# A minibinder against a bacterial S4 domain protein

The target was a bacterial RNA-binding S4 domain-containing protein: METTKVKIRIDKYLWAICLFKTRTLATEACDKGKVKWNGTAVKASKNVHLGEEYEVKTEAKKWVIKVTGLLDARVQY

The starting design was a minibinder of 73 residues: MEEKTVTFKEFRKFMDELQKELDSRYEVGEIRIVVDGNIIEIEIELYEKNEDGSEKKSYPLKRKIRFKVKKDQ

Modelled complex:
């Protein structure tokens, strides 16, 4: 039960936490280098892991996202 | 600490409004989001603006909002 590994792409994760209105917008943000991990732009297909911290630039704001728990119930939505 | 129980639709509306500039009294700095199960905590750094419009460099106010997201139906 505790060995369940949640795989979620960063672009889907950002959409799921409502930083982007659509998955397409989240994917485009990754493609445009708006999403960084450890200072490096990430591909939209990168999987999110516990403990990672992301910087996300949207049109209006810069977001810092700390992943301390995966919202598997929400991402299955 | 503020805590709200919301549907996912209500949370989406909040996030959309948050991405729009807040009122003229504050500037929004760093926004941290912590996601843990059905709980989403958002910590927002707010900087007071001076009455003349210049940015205040004093200590930011931190606002912490905890959402408990319930499922639709």

## The site

In the starting model, the binder met the target with a helix and a strand. From helix 1, F8, F11, R12 and M15 gathered around target C18, while M15 and Q19 rested on target W63. Strand 2 ran alongside the target's own strand, with I31, I33 and V35 making backbone hydrogen bonds to target V64, K66 and G69. Binder R32 formed a salt bridge with target E53.

Every structure and every effect described here was computed, and none was measured. Each variant was made from the working design, the best found up to that point, and compared with it.

## E30→V

Binder E30, on strand 2, lay against target V64. E30→V probably made no difference to predicted binding. Valine kept the contact, and binder Q19 picked up a hydrogen bond to target T58. The carboxylate seemed dispensable where a short hydrocarbon could cover the same spot. The mutation was not kept.

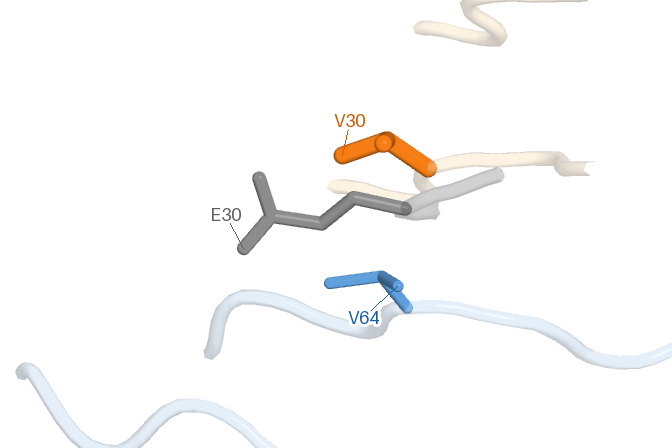
E30→V beside target V64, with the old binder laid onto the new pose, the old side chain gray, the new one orange and the target blue. Only one of the repeated predictions is pictured each time, with dashes for its possible hydrogen bonds; a bond that most other predictions lack is treated as absent in the text.

## G37→I

Binder G37, in the loop after strand 2, only grazed target L70, L71 and R74. The predicted effect of G37→I was that binding became neither stronger nor weaker. Isoleucine merely brushed target residues 69 to 72, suggesting that its bulk found no snug seat. Elsewhere, binder V35 gained target I17 while F8 lost target C18. Glycine stayed.

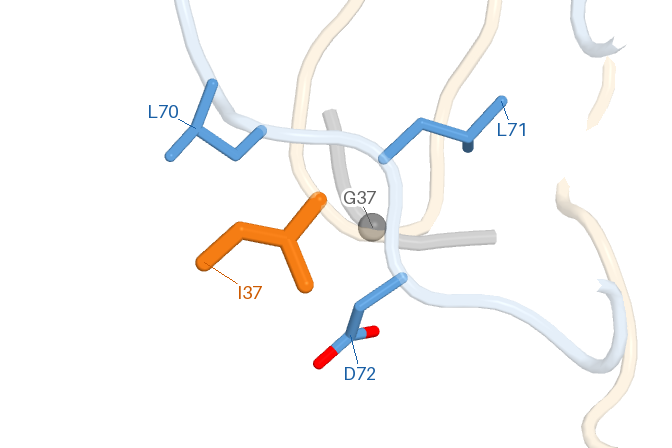
G37→I with target L70, L71 and D72.

## F8→N + L18→A

In binder helix 1, F8 leaned on target C18, and L18 had no lasting contact with the target. When both mutations entered the working design, predicted binding was essentially unchanged. N8 made no stable contact, A18 skimmed target K61 and W63, and binder V35 left target L71. The phenylalanine may have contributed little, although the paired changes could have masked each other. Neither was retained.

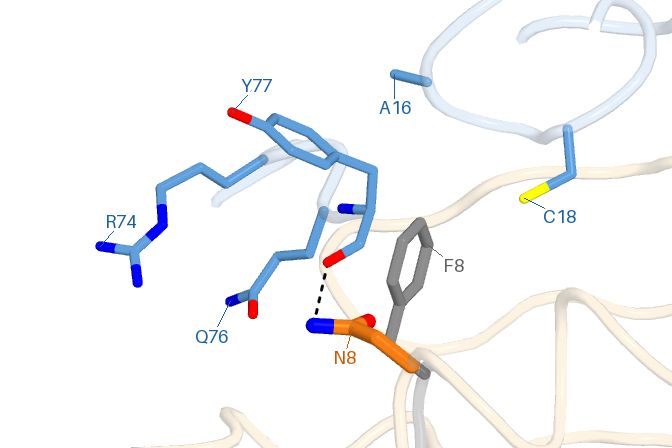
F8→N with target A16, C18, R74, Q76 and Y77.

## D72→E

Binder D72 sat in a loop at the end of the chain, with no regular partner on the target. Taken on its own, D72→E appeared binding-neutral in the model. Glutamate found no partner either, as might be expected of a conservative change away from the interface. Binder F8 gained a contact with target Q76, but the variant was set aside.

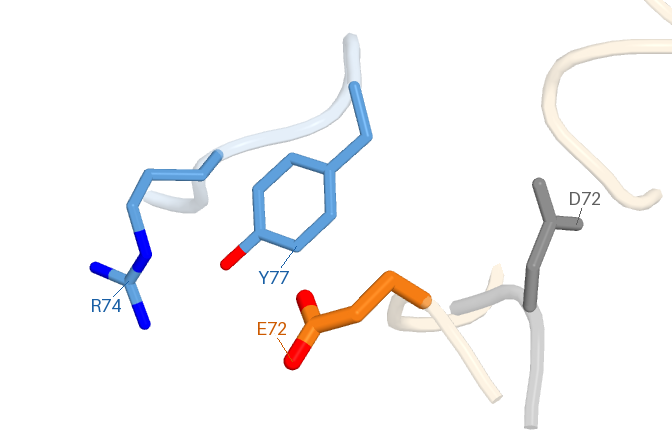
D72→E with target R74 and Y77, the old binder laid onto the new pose.

## R12→L

Binder R12, in helix 1, pressed against target C18. Predicted affinity after R12→L stood level with that of the working design. Leucine touched the same cysteine, which suggested that arginine's aliphatic stem served this contact and its charge was optional. Arginine remained.

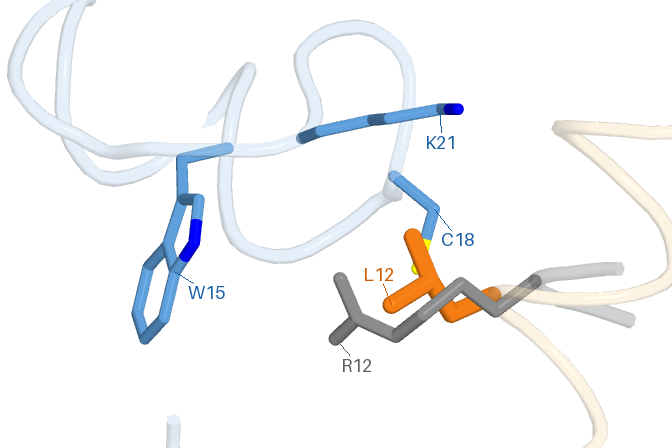
R12→L with target W15, C18 and K21.

## G37→Y

The binder's loop glycine had only glancing contact with target L70, L71 and R74. G37→Y was predicted to improve binding. Tyrosine settled against target L70, and its longer, flat side chain may have reached a surface that branched isoleucine could not cover. This variant became the working design.

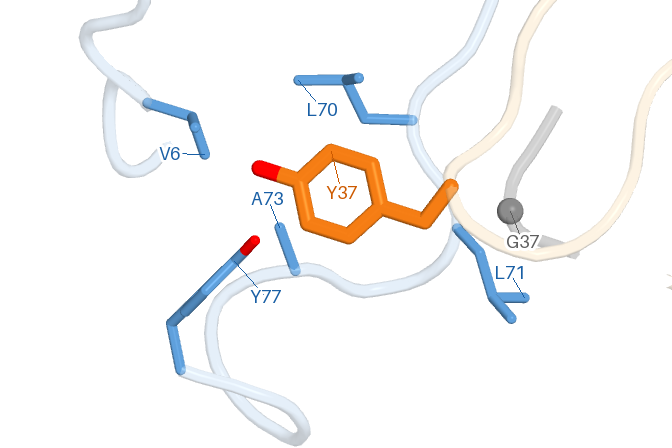
G37→Y with target V6, L70, L71, A73 and Y77.

## Q19→Y

Binder Q19, in helix 1, rested on target W63. The predicted effect of Q19→Y was much weaker binding. The variant could not be placed reliably on the target, so its contacts were unknown. A rigid ring may have been too large for the space beside the tryptophan. Glutamine was retained.

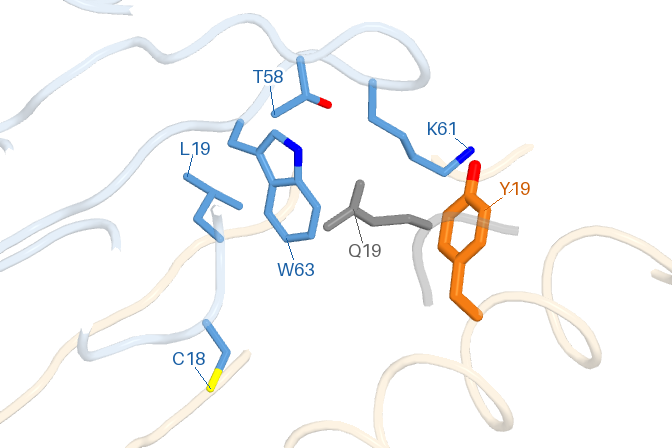
Q19→Y with target C18, L19, T58, K61 and W63, the variant laid onto the earlier design's pose.

## L18→N

In the working design, L18 of binder helix 1 now lay against target W63. When L18→N was introduced, predicted binding weakened. Asparagine lost the tryptophan and scarcely reached target K61. Since alanine had been tolerated in an earlier pair, the cost may have come from asparagine's polarity or poor helix propensity as much as from lost packing. The mutation was dropped.

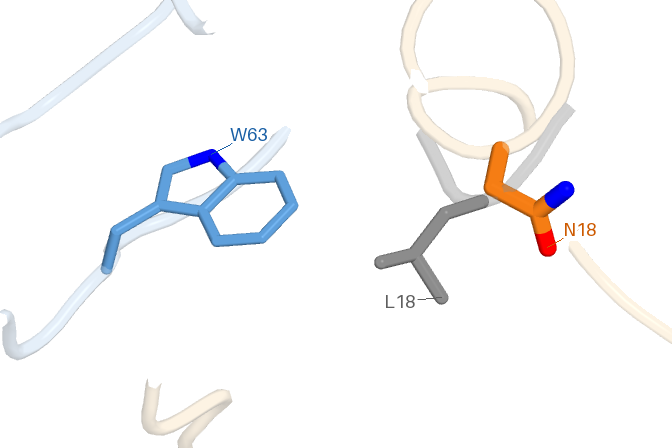
L18→N beside target W63.

## I31→V

Binder I31, on strand 2, packed against target W63 and shared a backbone hydrogen bond with target V64. By itself, I31→V appeared to disfavor binding in the model. Valine kept both interactions and also touched target I65, but other pairings disappeared: binder M15 with target W63, binder R32 with target E53, and binder V35 with target Y13. Removing a single methyl group may have shifted the fit of both helix and strand. Isoleucine stayed.

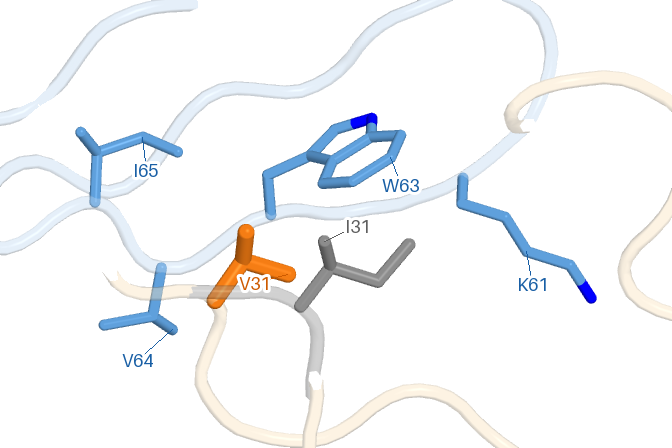
I31→V with target K61, W63, V64 and I65.

## I33→E + D36→H

On binder strand 2, I33 lay against target W63 and I65 and bonded through its backbone to target K66, while D36 barely reached target G69 and L71. Predicted affinity after the two mutations stood far below that of the working design. No dependable pose emerged. Burying a carboxylate among hydrophobic side chains was the more plausible cause, though histidine's share could not be separated. Both were discarded.

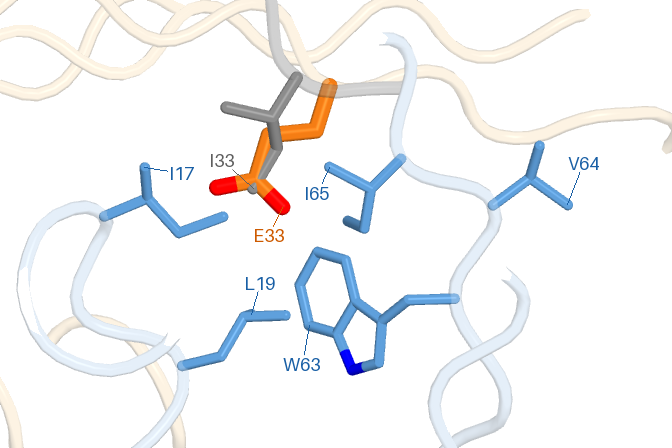
I33→E with target I17, L19, W63, V64 and I65.

## Q19→L

This variant returned to binder Q19, the helix residue lying on target W63. Q19→L was predicted to impair binding severely. As with tyrosine, the model gave no trustworthy placement. Leucine is close to glutamine in size, so bulk alone was an unlikely explanation. The position may have needed a slim polar side chain, like the amide that had bonded to the backbone of target C18 in the starting model. Glutamine was kept.

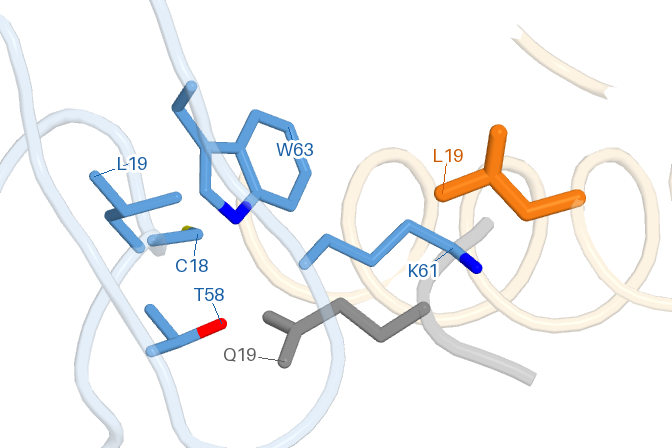
Q19→L with target C18, L19, T58, K61 and W63, the variant laid onto the earlier design's pose.

## Q19→N + R32→A

Binder Q19 touched target W63, and R32, on strand 2, formed its salt bridge with target E53 while lying near the like charge of target K66. The computed effect of the pair was weaker binding. N19 stayed against target W63 and hydrogen-bonded to it, and binder E21 gained target K61. A32 gave up the salt bridge and only brushed target K66 and T68. Either the shorter amide or the lost bridge could have been responsible, and neither mutation was kept.

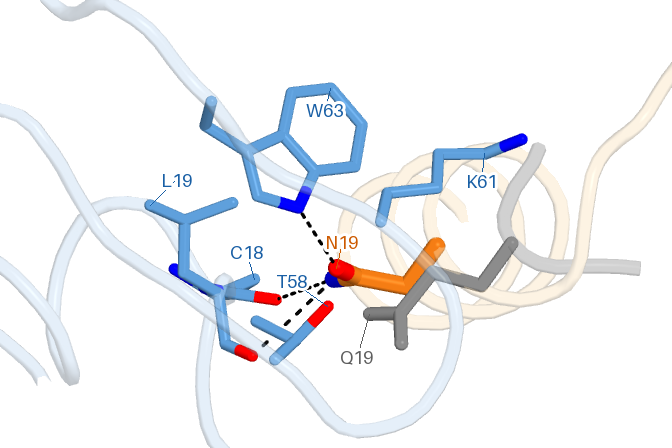
Q19→N with target C18, L19, T58, K61 and W63.

## M15→F

Binder M15, in helix 1, spanned target C18 and W63. When M15→F was introduced into the working design, predicted binding weakened. The pose was too uncertain for contacts to be read. Flexible methionine could presumably bend between the two target residues in a way that a stiff ring could not. Methionine remained.

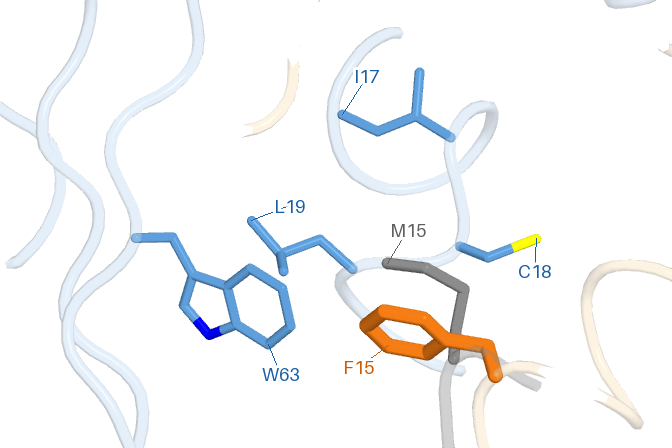
M15→F with target I17, C18, L19 and W63.

## F8→Y + V34→D

Binder F8, in helix 1, lay on target C18, while V34, on strand 2, made only slight contact with target K66 and T68. Taken together, the mutations appeared to favor binding in the model. Y8 packed against target A16 and C18 and hydrogen-bonded to the A16 backbone, and D34 hydrogen-bonded to target T68. Binder D36 also came to rest on T68, and binder Y37 bonded to target D72. Each new side chain seemed to have found a polar partner, but neither could be credited alone. Both passed into the working design.

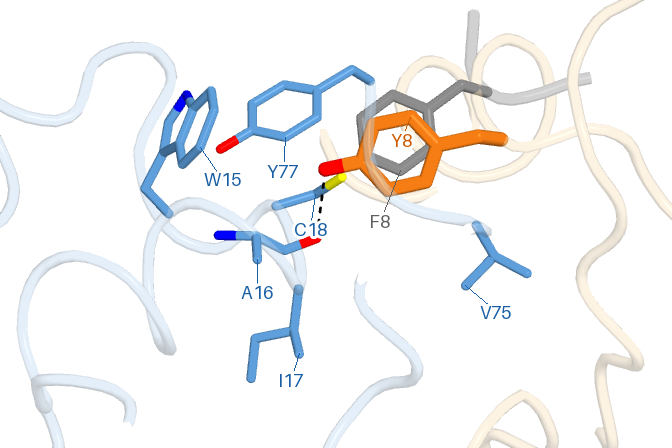
F8→Y with target W15, A16, I17, C18, V75 and Y77.

## F11→M

Binder F11, in helix 1, covered target I17 and C18. Predicted affinity after F11→M stood far below that of the working design. Methionine reached only C18. Binder V35 gained a backbone hydrogen bond to target T68, but the recent contacts of binder D34 and D36 with T68, and of binder Y37 with target D72, were lost. The broad ring may have braced the helix and strand in their shared position on the target. Phenylalanine stayed.

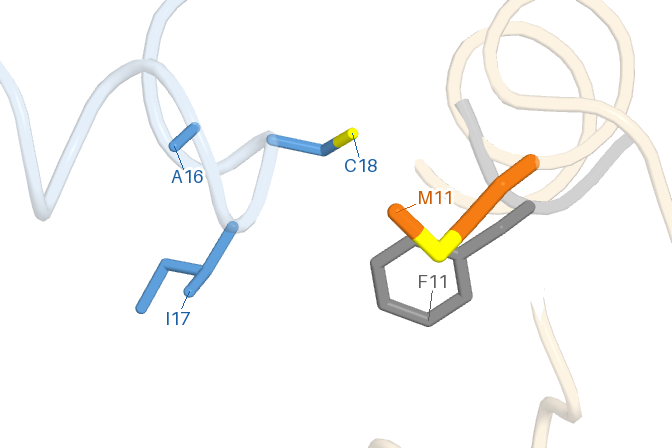
F11→M with target A16, I17 and C18.

## G29→D

Binder G29, early in strand 2, just grazed target K62. G29→D was predicted to impair binding. Aspartate found no stable partner. Binder I31 lost a backbone hydrogen bond to target K62, binder L18 left target W63, and binder I33 left target I65, although V35 gained a backbone bond to target T68. Glycine may have allowed a backbone shape that helped the strands pair, and it was retained.

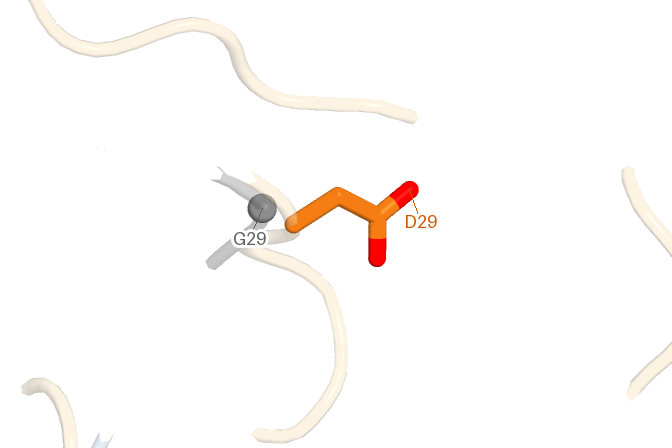
G29→D, with no target residue close enough to be drawn.

## I33→L + Y37→E

Binder I33 packed against target W63 and I65, with backbone hydrogen bonds to target V64 and K66. In the binder loop, Y37 lay on target D72 and hydrogen-bonded to it and to target R74. The predicted effect of the pair was stronger binding. L33 preserved the contacts of isoleucine. E37 made a backbone hydrogen bond with target G69 and lay along target G69, L70 and L71, while binder V35 lost L71. A better hydrophobic fit or a reseated loop could have explained the gain. Both mutations were carried forward.

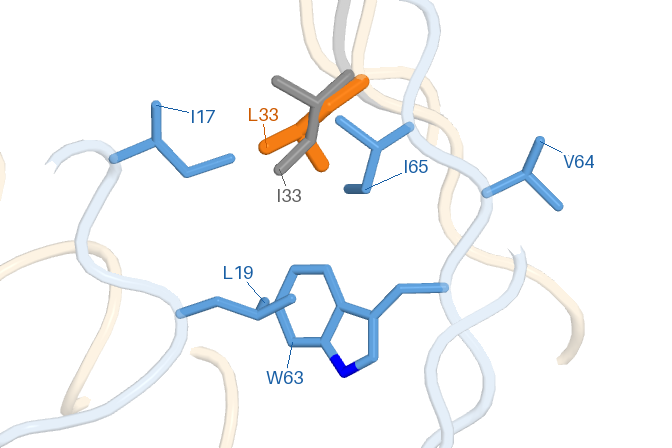
I33→L with target I17, L19, W63, V64 and I65.

## E37→Y

Binder E37 now lay along target G69, L70 and L71, bonded through its backbone to G69. When E37→Y was introduced, predicted binding improved. Tyrosine kept the backbone bond and packed against target L71, a surface that presumably suited a ring better than a carboxylate. This variant became the working design.

It also differed from the F8→Y + V34→D variant only by I33→L, which isolated leucine as a predicted improvement. The contacts did not explain why, since the two isomers had the same partners.

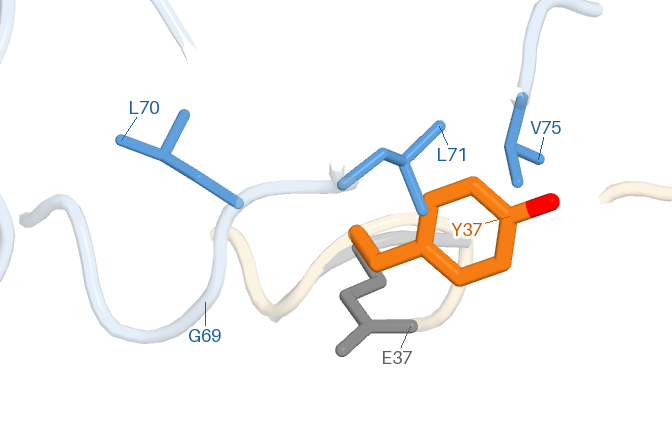
E37→Y with target G69, L70, L71 and V75.

## D36→N + K70→I

Binder D36, on strand 2, rested on target T68, while K70, on strand 4, had no lasting target contact. Taken as a pair, the mutations appeared binding-neutral in the model. N36 stayed on T68, binder D34 and V35 added contacts with that threonine, and I70 remained uninvolved. Neither original charge seemed important to the interface, and the working design was left unchanged.

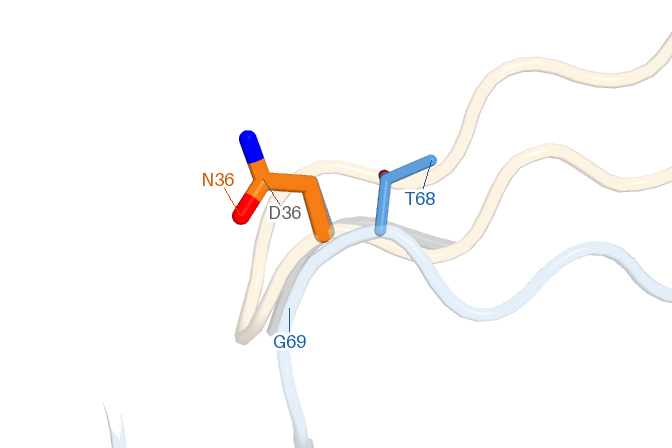
D36→N with target T68 and G69.

## The resulting design

The best design overall was the one produced by E37→Y: MEEKTVTYKEFRKFMDELQKELDSRYEVGEIRLDVDYNIIEIEIELYEKNEDGSEKKSYPLKRKIRFKVKKDQ

Relative to the start, it carried F8→Y + I33→L + V34→D + G37→Y. Its predicted binding was far stronger, and its interface was modelled with confidence.

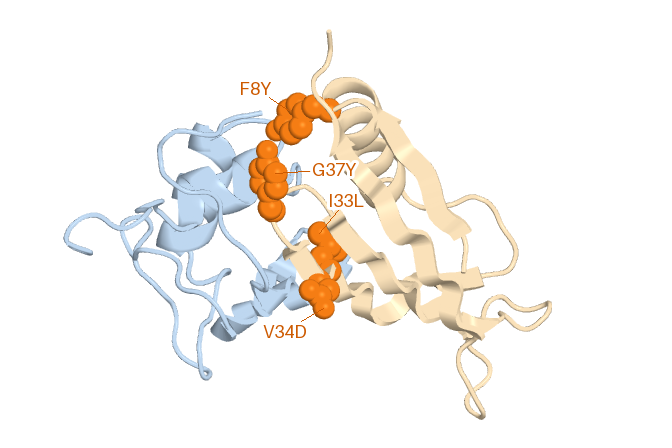
The final complex, with the target pale blue, the binder pale orange and the side chains that differ from the start as orange spheres.

## What the target asked of a binder

The predictions favored a strand paired with the target backbone from K62 to G69, with a helix alongside covering target C18 and W63. At the center they preferred closely fitted hydrophobic side chains on the binder: phenylalanine at 11, methionine at 15, leucine at 18, isoleucine at 31 and leucine at 33. They also favored glutamine at 19 and glycine at 29. Toward the edges, they favored tyrosine at binder position 37 and the hydrogen-bonding pair of Y8 and D34, whose benefit was seen only jointly. Binder positions 12, 30, 36, 70 and 72 tolerated the replacements tried.

The changes to avoid, by the same predictions, were tyrosine or leucine at 19, methionine at 11, phenylalanine at 15, valine at 31, asparagine at 18 and aspartate at 29. A charge at 33 and the loss of the salt bridge from binder R32 to target E53 were also suspect, although each was tested only alongside another mutation.